Researcher: A glutamate stands among the leucines of one target helix, a negative charge on an otherwise greasy face. The target is a DUF2513 domain-containing protein from Methanogenium, or possibly one domain of it, and the binder is a 91-residue minibinder.

The target sequence is: MKRDMDLIRKILLNIDACEHNDAISGMQIDRYSHQEIAYHVMLLNEAGIIKAKIVCDEGSKIPQEYVIYSITREGYAFLDAFADERLWKKATKVIGDIGDAPIHLVIPLFMELIKAHVI

The starting binder is: NKEEEKNKKHEEKLSKIRLKLLREVMKALSPDEEFEKKFKELEKFLEKRIRKVTSEEFVKFLVKLIRKAVKEKLNFDEIAEEVKNFLKSKQ

Predicted starting complex, target first:
């Protein structure tokens, strides 16, 4: 399953739009399957961008279900920086397809690009 | 086993993406009136080497490079040396 940075941003926006204190499962995002969303939730959790419980079937590498509790401080820093869709589009255009680089490294790269005025 | 031509195209595409990103980063970090000329000379060193590192290694390096260059106010030549040293260490 391929990492999609637009989905990463959309997941964070959806979590941020939810009412306070409600745990989130079964999120709906146009053009993305439940499996794609669950996979990216797992990636975000592993990267420390959100706090979530991930449920995988025995022997499966792809999560079946999730419960999202919150966005972390690092997660909010990223979301606040890229709340402006213009900056987001510019950043993704500059970075391009950097392969399978782990999300916990790509997010700091996005942040550093803004700080350095590359975007 | 795999299509030889497909692997070559992937490596060339990856090299182009990485060179473009590095160029934008260096241009922003160290504006220089002769930037394009200096980067073109650096690019000769980069072409074969920049595709040999993993995406993880390249991203880690870029983050560290940006932080160092901003903190220490590195000029083009100093940044280029950091890039060369990184790539030499991965051979």
């Amino acid at each position: 399953m391929k990492r999609d940075m637009d989905l990463i941003r959309k997941i964070l926006l959806n979590i941020d739009a939810c009412e306070h204190n409600d745990a989130i499962s079964g999120m709906q995002i146009d053009r993305y399957s439940h499996q794609e969303i669950a996979y990216h939730v797992m990636l975000l959790n592993e990267a420390g961008i959100i706090k979530a419980k991930i449920v995988c079937d025995e022997g499966s590498k792809i999560p079946q279900e999730y419960v999202i509790y919150s966005i972390t401080r690092e997660g909010y820093a990223f979301l606040d920086a890229f709340a402006d869709e213009r900056l987001w589009k510019k950043a993704t255009k500059v970075i391009g397809d950097i392969g399978d680089a782990p999300i916990h490294l790509v997010i700091p790269l996005f942040m550093e690009l803004i700080k350095a005025h590359v975007i | 086993n795999k299509e030889e031509e497909k692997n070559k195209k992937h490596e060339e595409k990856l090299s182009k993406i990485r060179l473009k990103l590095l160029r934008e980063v260096m241009k922003a970090l160290s504006p220089d009136e002769e930037f394009e000329k200096k980067f073109k000379e650096l690019e000769k060193f980069l072409e074969k080497r920049i595709r040999k590192v993993t995406s993880e290694e390249f991203v880690k390096f870029l983050v560290k490079l940006i932080r160092k260059a901003v903190k220490e106010k590195l000029n083009f030549d100093e940044i280029a040396e950091e890039v060369k040293n990184f790539l030499k260490s991965k051979q």

How does the binder sit against that face?

Modeller: Every structure and every effect on binding here is computed, not measured. The binder's helix 3 runs along the target's L105, L109 and that glutamate, E112. Its helix 1 meets the target's V94 and I95, and the loop residues D97 and V118.

Researcher: The first mutant is E24W, in the binder's helix 1. The glutamate only grazes the target's V94 and V118. What happens?

Modeller: Predicted affinity falls, and the starting design remains the running best. The mutant cannot be placed on the target with confidence, so I can only infer that tryptophan's rigid rings are too bulky here.

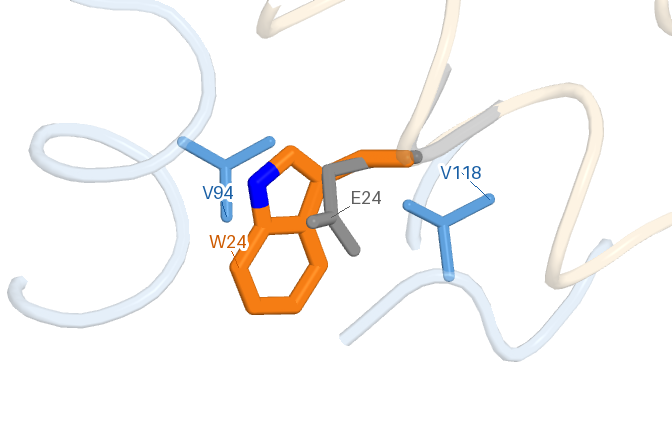
E24W beside V94 and V118, with the old side chain gray, the new one orange and target residues blue, as in all the close-ups. Each close-up shows one of several predicted models, with close polar atoms joined by dashes; the discussion ignores those that don't recur across predictions.

Researcher: And E24M, replacing the same glutamate beside those valines?

Modeller: Predicted affinity rises, making this the running best. M24 rests against the target's V94, and the binder's V25 gains contact with V118. Methionine probably suits the valines better than a charged group does, while bending to fit where tryptophan cannot.

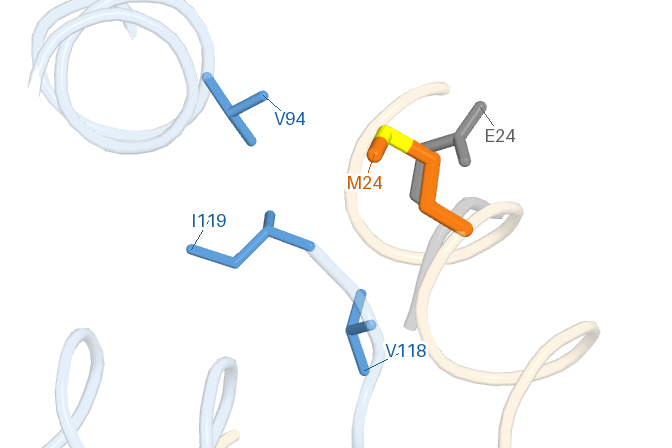
E24M with the target's V94, V118 and I119.

Researcher: In helix 3, the binder's V70 just brushes the target's A116. What does V70R do?

Modeller: It raises predicted affinity and is carried forward with E24M. R70 lies against the target's K115 and A116. The longer side chain likely spans a gap that valine leaves open, and its positive charge may suit the neighborhood of the target's E112.

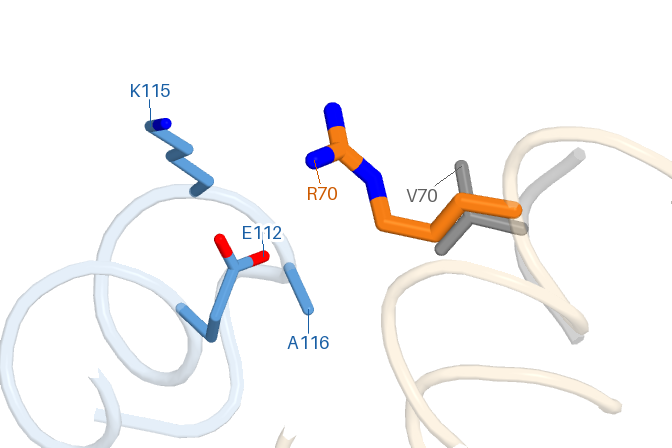
V70R with the target's E112, K115 and A116.

Researcher: K2E reverses a charge at the beginning of helix 1, where the lysine has no lasting contact with the target.

Modeller: Predicted affinity stays about level, so the running best stands. E2 is also clear of the target, which probably explains the indifference. Elsewhere the binder's V59 picks up contact with the target's I98, to no evident benefit.

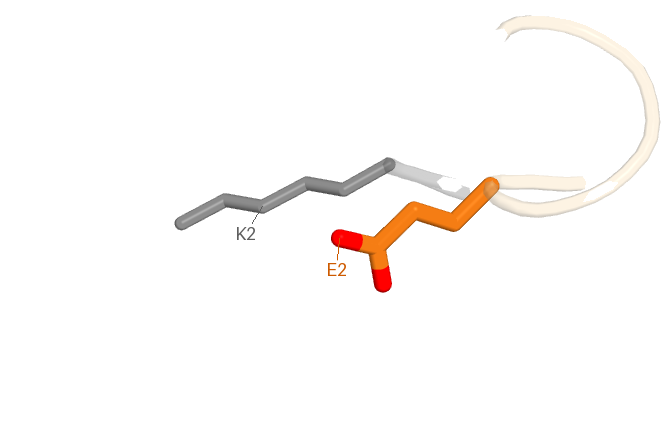
K2E, with the old binder laid onto the new pose and no target residue near enough to draw.

Researcher: The binder's K60, in helix 3, leans on the target's L105. How does K60R compare?

Modeller: There is little change in predicted affinity, and K60 stays. R60 leans on the same leucine, though the binder's I17 loses touch with the target's D97. Both lysine and arginine offer a hydrocarbon stem with a positive tip, so they seem interchangeable here.

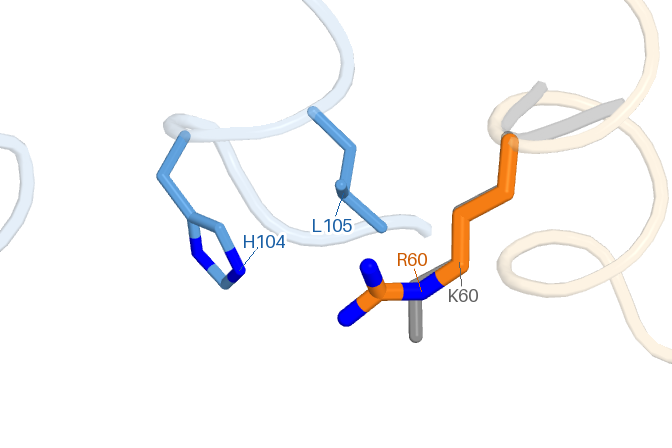
K60R with the target's H104 and L105.

Researcher: What about K13H in helix 1? That lysine makes no consistent target contact.

Modeller: Predicted affinity holds steady, and the mutation is not kept. Histidine does not engage the target either, so the swap apparently neither adds nor removes anything important.

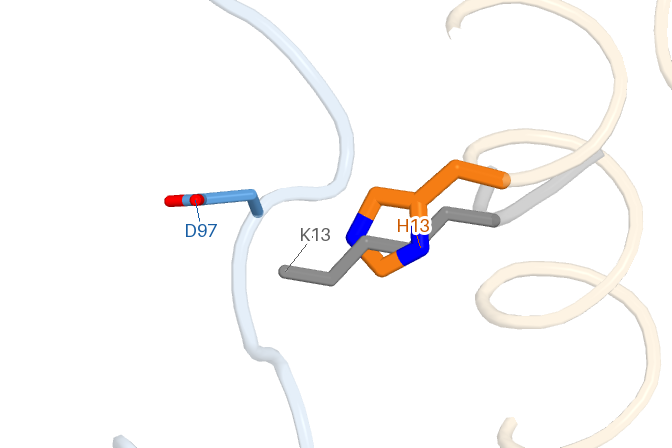
K13H with the target's D97.

Researcher: Now S55H and K60D together, both in helix 3. In the running best, S55 sits against the target's A101 and K60 against L105.

Modeller: This pair lowers predicted affinity and is dropped. H55 contacts the target's I98 instead of A101, while D60 hardly reaches L105. Aspartate may be too short and polar to cover a leucine, and histidine may crowd the loop, but the two effects cannot be separated.

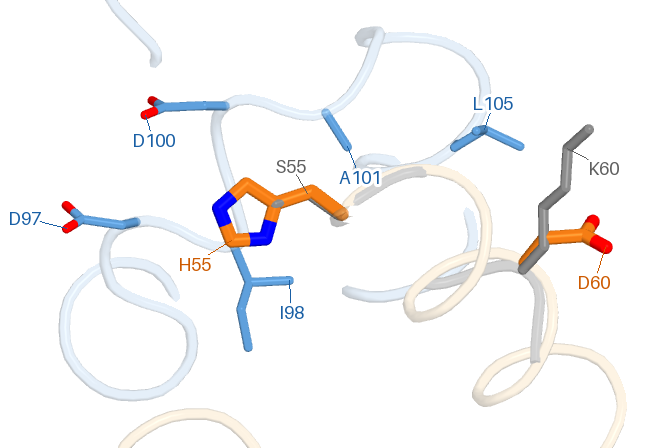
S55H and K60D with the target's D97, I98, D100, A101 and L105.

Researcher: R70E changes the binder arginine that lies along the target's K115 and A116. What is the result?

Modeller: Predicted affinity falls sharply, so R70 stays. E70 keeps contact with A116 but loses K115, even though glutamate might be expected to pair with a lysine. Shorter reach and repulsion from the target's E112 are plausible causes, consistent with arginine also doing better than valine.

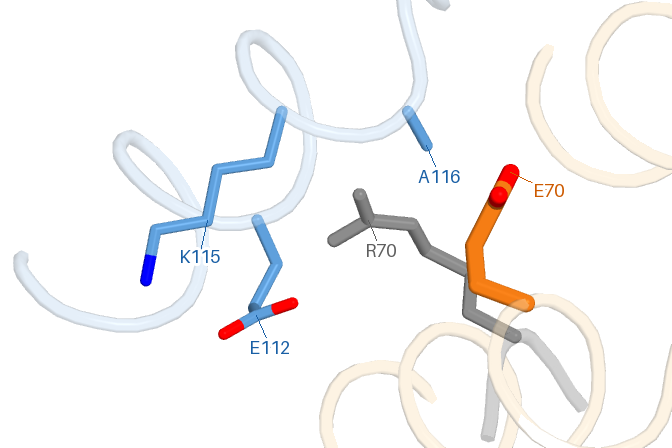
R70E with the target's E112, K115 and A116.

Researcher: Back in helix 1, the binder's I17 rests against the target's D97. What does I17S do?

Modeller: Predicted affinity rises, and I17S joins the running best. S17 still touches D97 and adds a hydrogen bond to its backbone. A small hydroxyl-bearing side chain probably suits this polar loop better than isoleucine, which has no such bond to offer.

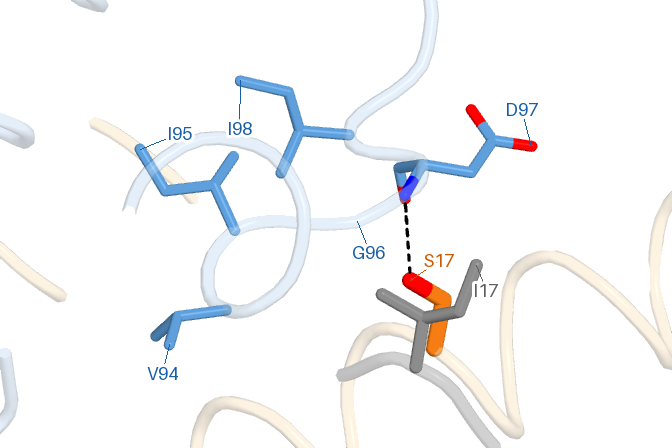
I17S with the target's V94, I95, G96, D97 and I98.

Researcher: K60F with R70Y puts two aromatic rings on helix 3. The old residues contact the target's L105, and K115 and A116, respectively.

Modeller: A large fall in predicted affinity follows, and neither is kept. No reliable bound arrangement emerges to show why. The rings may fit poorly, or the lost positive charges may matter, but neither mutation can be blamed alone.

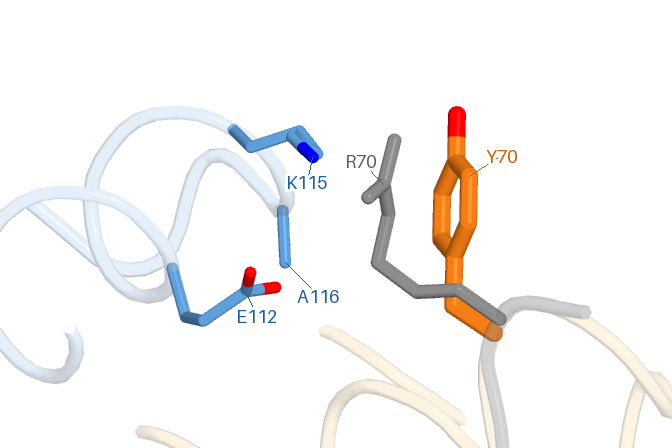
R70Y with the target's E112, K115 and A116.

Researcher: The binder's A28, in helix 1, touches the target's V118. How does A28I fare?

Modeller: Predicted affinity is essentially unchanged, and the running best keeps alanine. I28 touches the same valine and finds no other partner. There appears to be room for a larger hydrophobic side chain, without any clear reward for isoleucine.

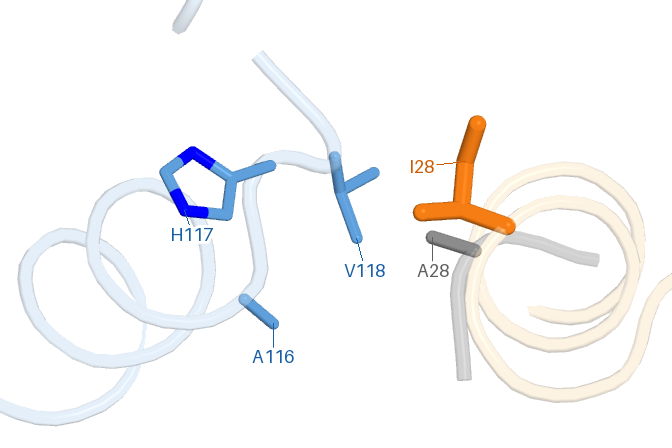
A28I with the target's A116, H117 and V118.

Researcher: And I66E? That binder isoleucine, in helix 3, presses against the target's E112.

Modeller: Predicted affinity falls steeply, so I66 remains. The mutant's placement is too uncertain to read contacts from. The likely trouble is a negative charge set right beside E112, in place of a hydrophobic side chain that could cover the glutamate's stem.

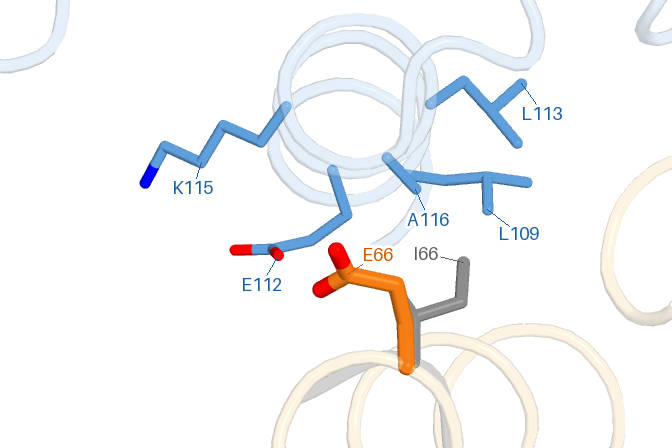
I66E laid onto the earlier design's pose, with the target's L109, E112, L113, K115 and A116.

Researcher: Next door, the binder's R67 lies against the target's E112 and forms a salt bridge with it. What comes of R67H?

Modeller: It brings a large fall in predicted affinity and is discarded. H67 scarcely meets E112, the salt bridge is gone, and the binder's E56 also loses contact with the target's P102. Histidine is shorter and mostly uncharged at neutral pH, so it probably cannot replace arginine's charge pairing.

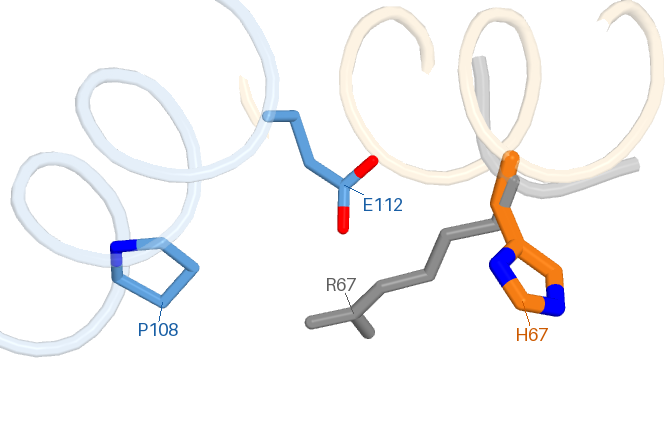
R67H with the target's P108 and E112.

Researcher: Suppose R67H comes with V59L. R67 has that salt bridge, and the binder's V59 nestles among the target's I98, A101, L105 and L109.

Modeller: Predicted affinity falls far below the running best, which is retained. This mutant has no trustworthy position on the target. Leucine might overfill the valine's niche, but R67H is already very costly by itself, so this says little about V59L.

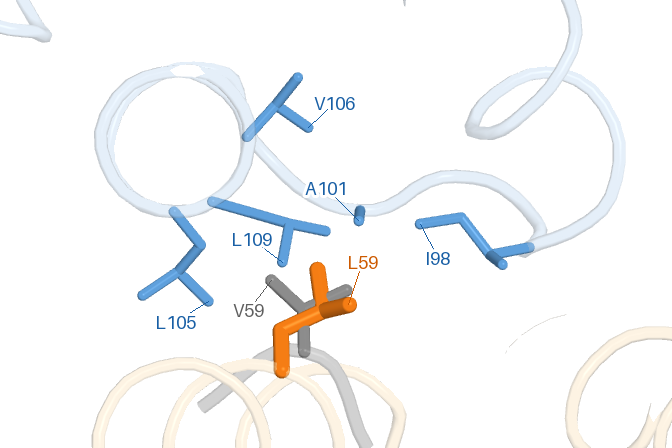
V59L with the target's I98, A101, L105, V106 and L109.

Researcher: E56R reverses a charge in helix 3, where the binder's glutamate contacts the target's P102 and L105.

Modeller: Predicted affinity falls, and E56 stays. R56 touches both of the same residues, so its own contacts do not explain the loss. However, the neighboring S55 loses a hydrogen bond that the running best makes to the backbone of the target's I98. Arginine may shift this end of the helix against the loop.

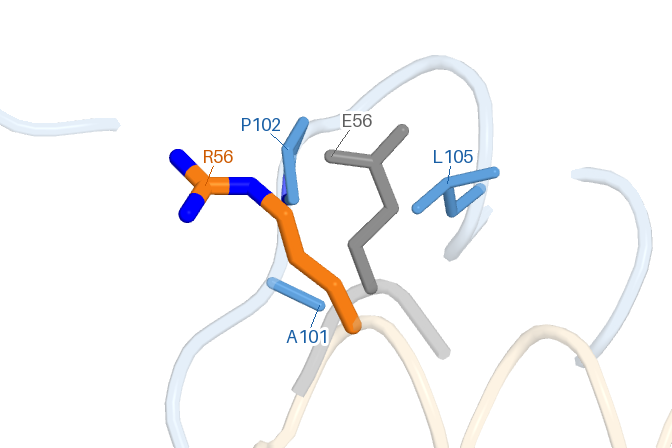
E56R with the target's A101, P102 and L105.

Researcher: What about H10R with A28V, both in helix 1? H10 only skims the target's D97, and A28 touches V118.

Modeller: Together they raise predicted affinity and become the running best. R10 has no persistent target contact, while V28 sits against V118. Valine may fit more snugly than alanine or isoleucine, or arginine may attract the acidic loop from a distance. The contacts do not settle it, and neither mutation appears alone.

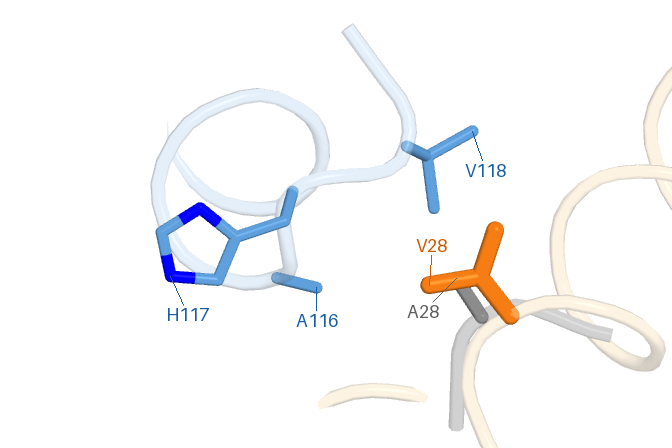
A28V with the target's A116, H117 and V118.

Researcher: L21M and V63M alter both helices. The binder's L21 fits against the target's V94, I95 and L113, and V63 against L109.

Modeller: Predicted affinity falls a long way, and the running best stands. The complex is no longer predicted with confidence. Methionine keeps both positions hydrophobic, so shape may be what matters in this core, though either mutation or both could be responsible.

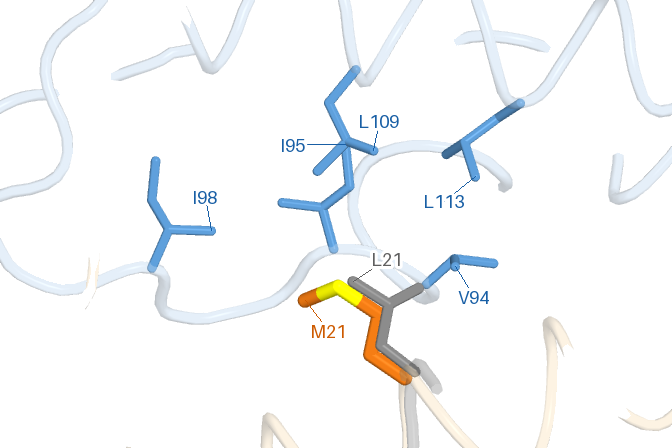
L21M with the target's V94, I95, I98, L109 and L113.

Researcher: Which design is best overall?

Modeller: The one carrying H10R, I17S, E24M, A28V and V70R. Its predicted affinity is far above the starting design's, and its interface is modelled with confidence.

Its sequence is: NKEEEKNKKREEKLSKSRLKLLRMVMKVLSPDEEFEKKFKELEKFLEKRIRKVTSEEFVKFLVKLIRKARKEKLNFDEIAEEVKNFLKSKQ

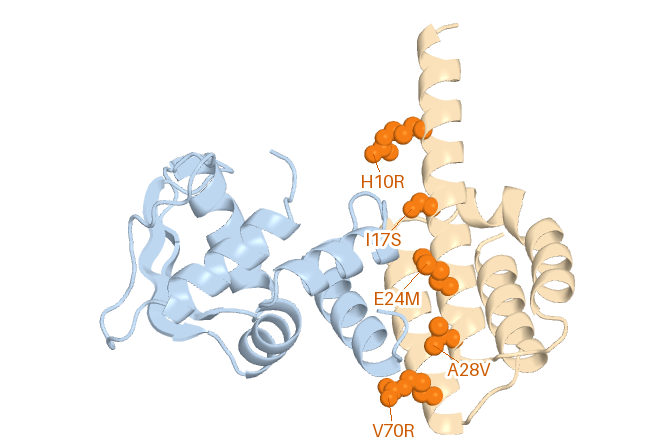
The whole final complex, with the target pale blue, the binder pale orange and the side chains that differ from the start as orange spheres.

Researcher: So what does this target want from a binder?

Modeller: The predictions favor a closely fitted hydrophobic core. The binder's L21 and flexible M24 cover the target's V94, with L21 also reaching I95 and L113. Its V59, L62 and V63 gather on L109, and V25 and V28 meet V118.

Around the target's E112, they favor hydrophobic I66 and a long, positive R67 for the salt bridge. Beyond that, R70 reaches K115 and A116, and in the final design it hydrogen-bonds to the K115 backbone. At the target's loop, the small serines S17 and S55 bond to the backbones of D97 and I98, with the binder's L14 alongside. Lysine or arginine at binder position 60 serves to cover L105.

The predictions argue against glutamate at binder positions 66 and 70, histidine at 67, tryptophan at 24 and arginine at 56. They also disfavor methionines at 21 and 63, aromatic rings at 60 and 70, and S55H with K60D, though each of those warnings applies only to the pair.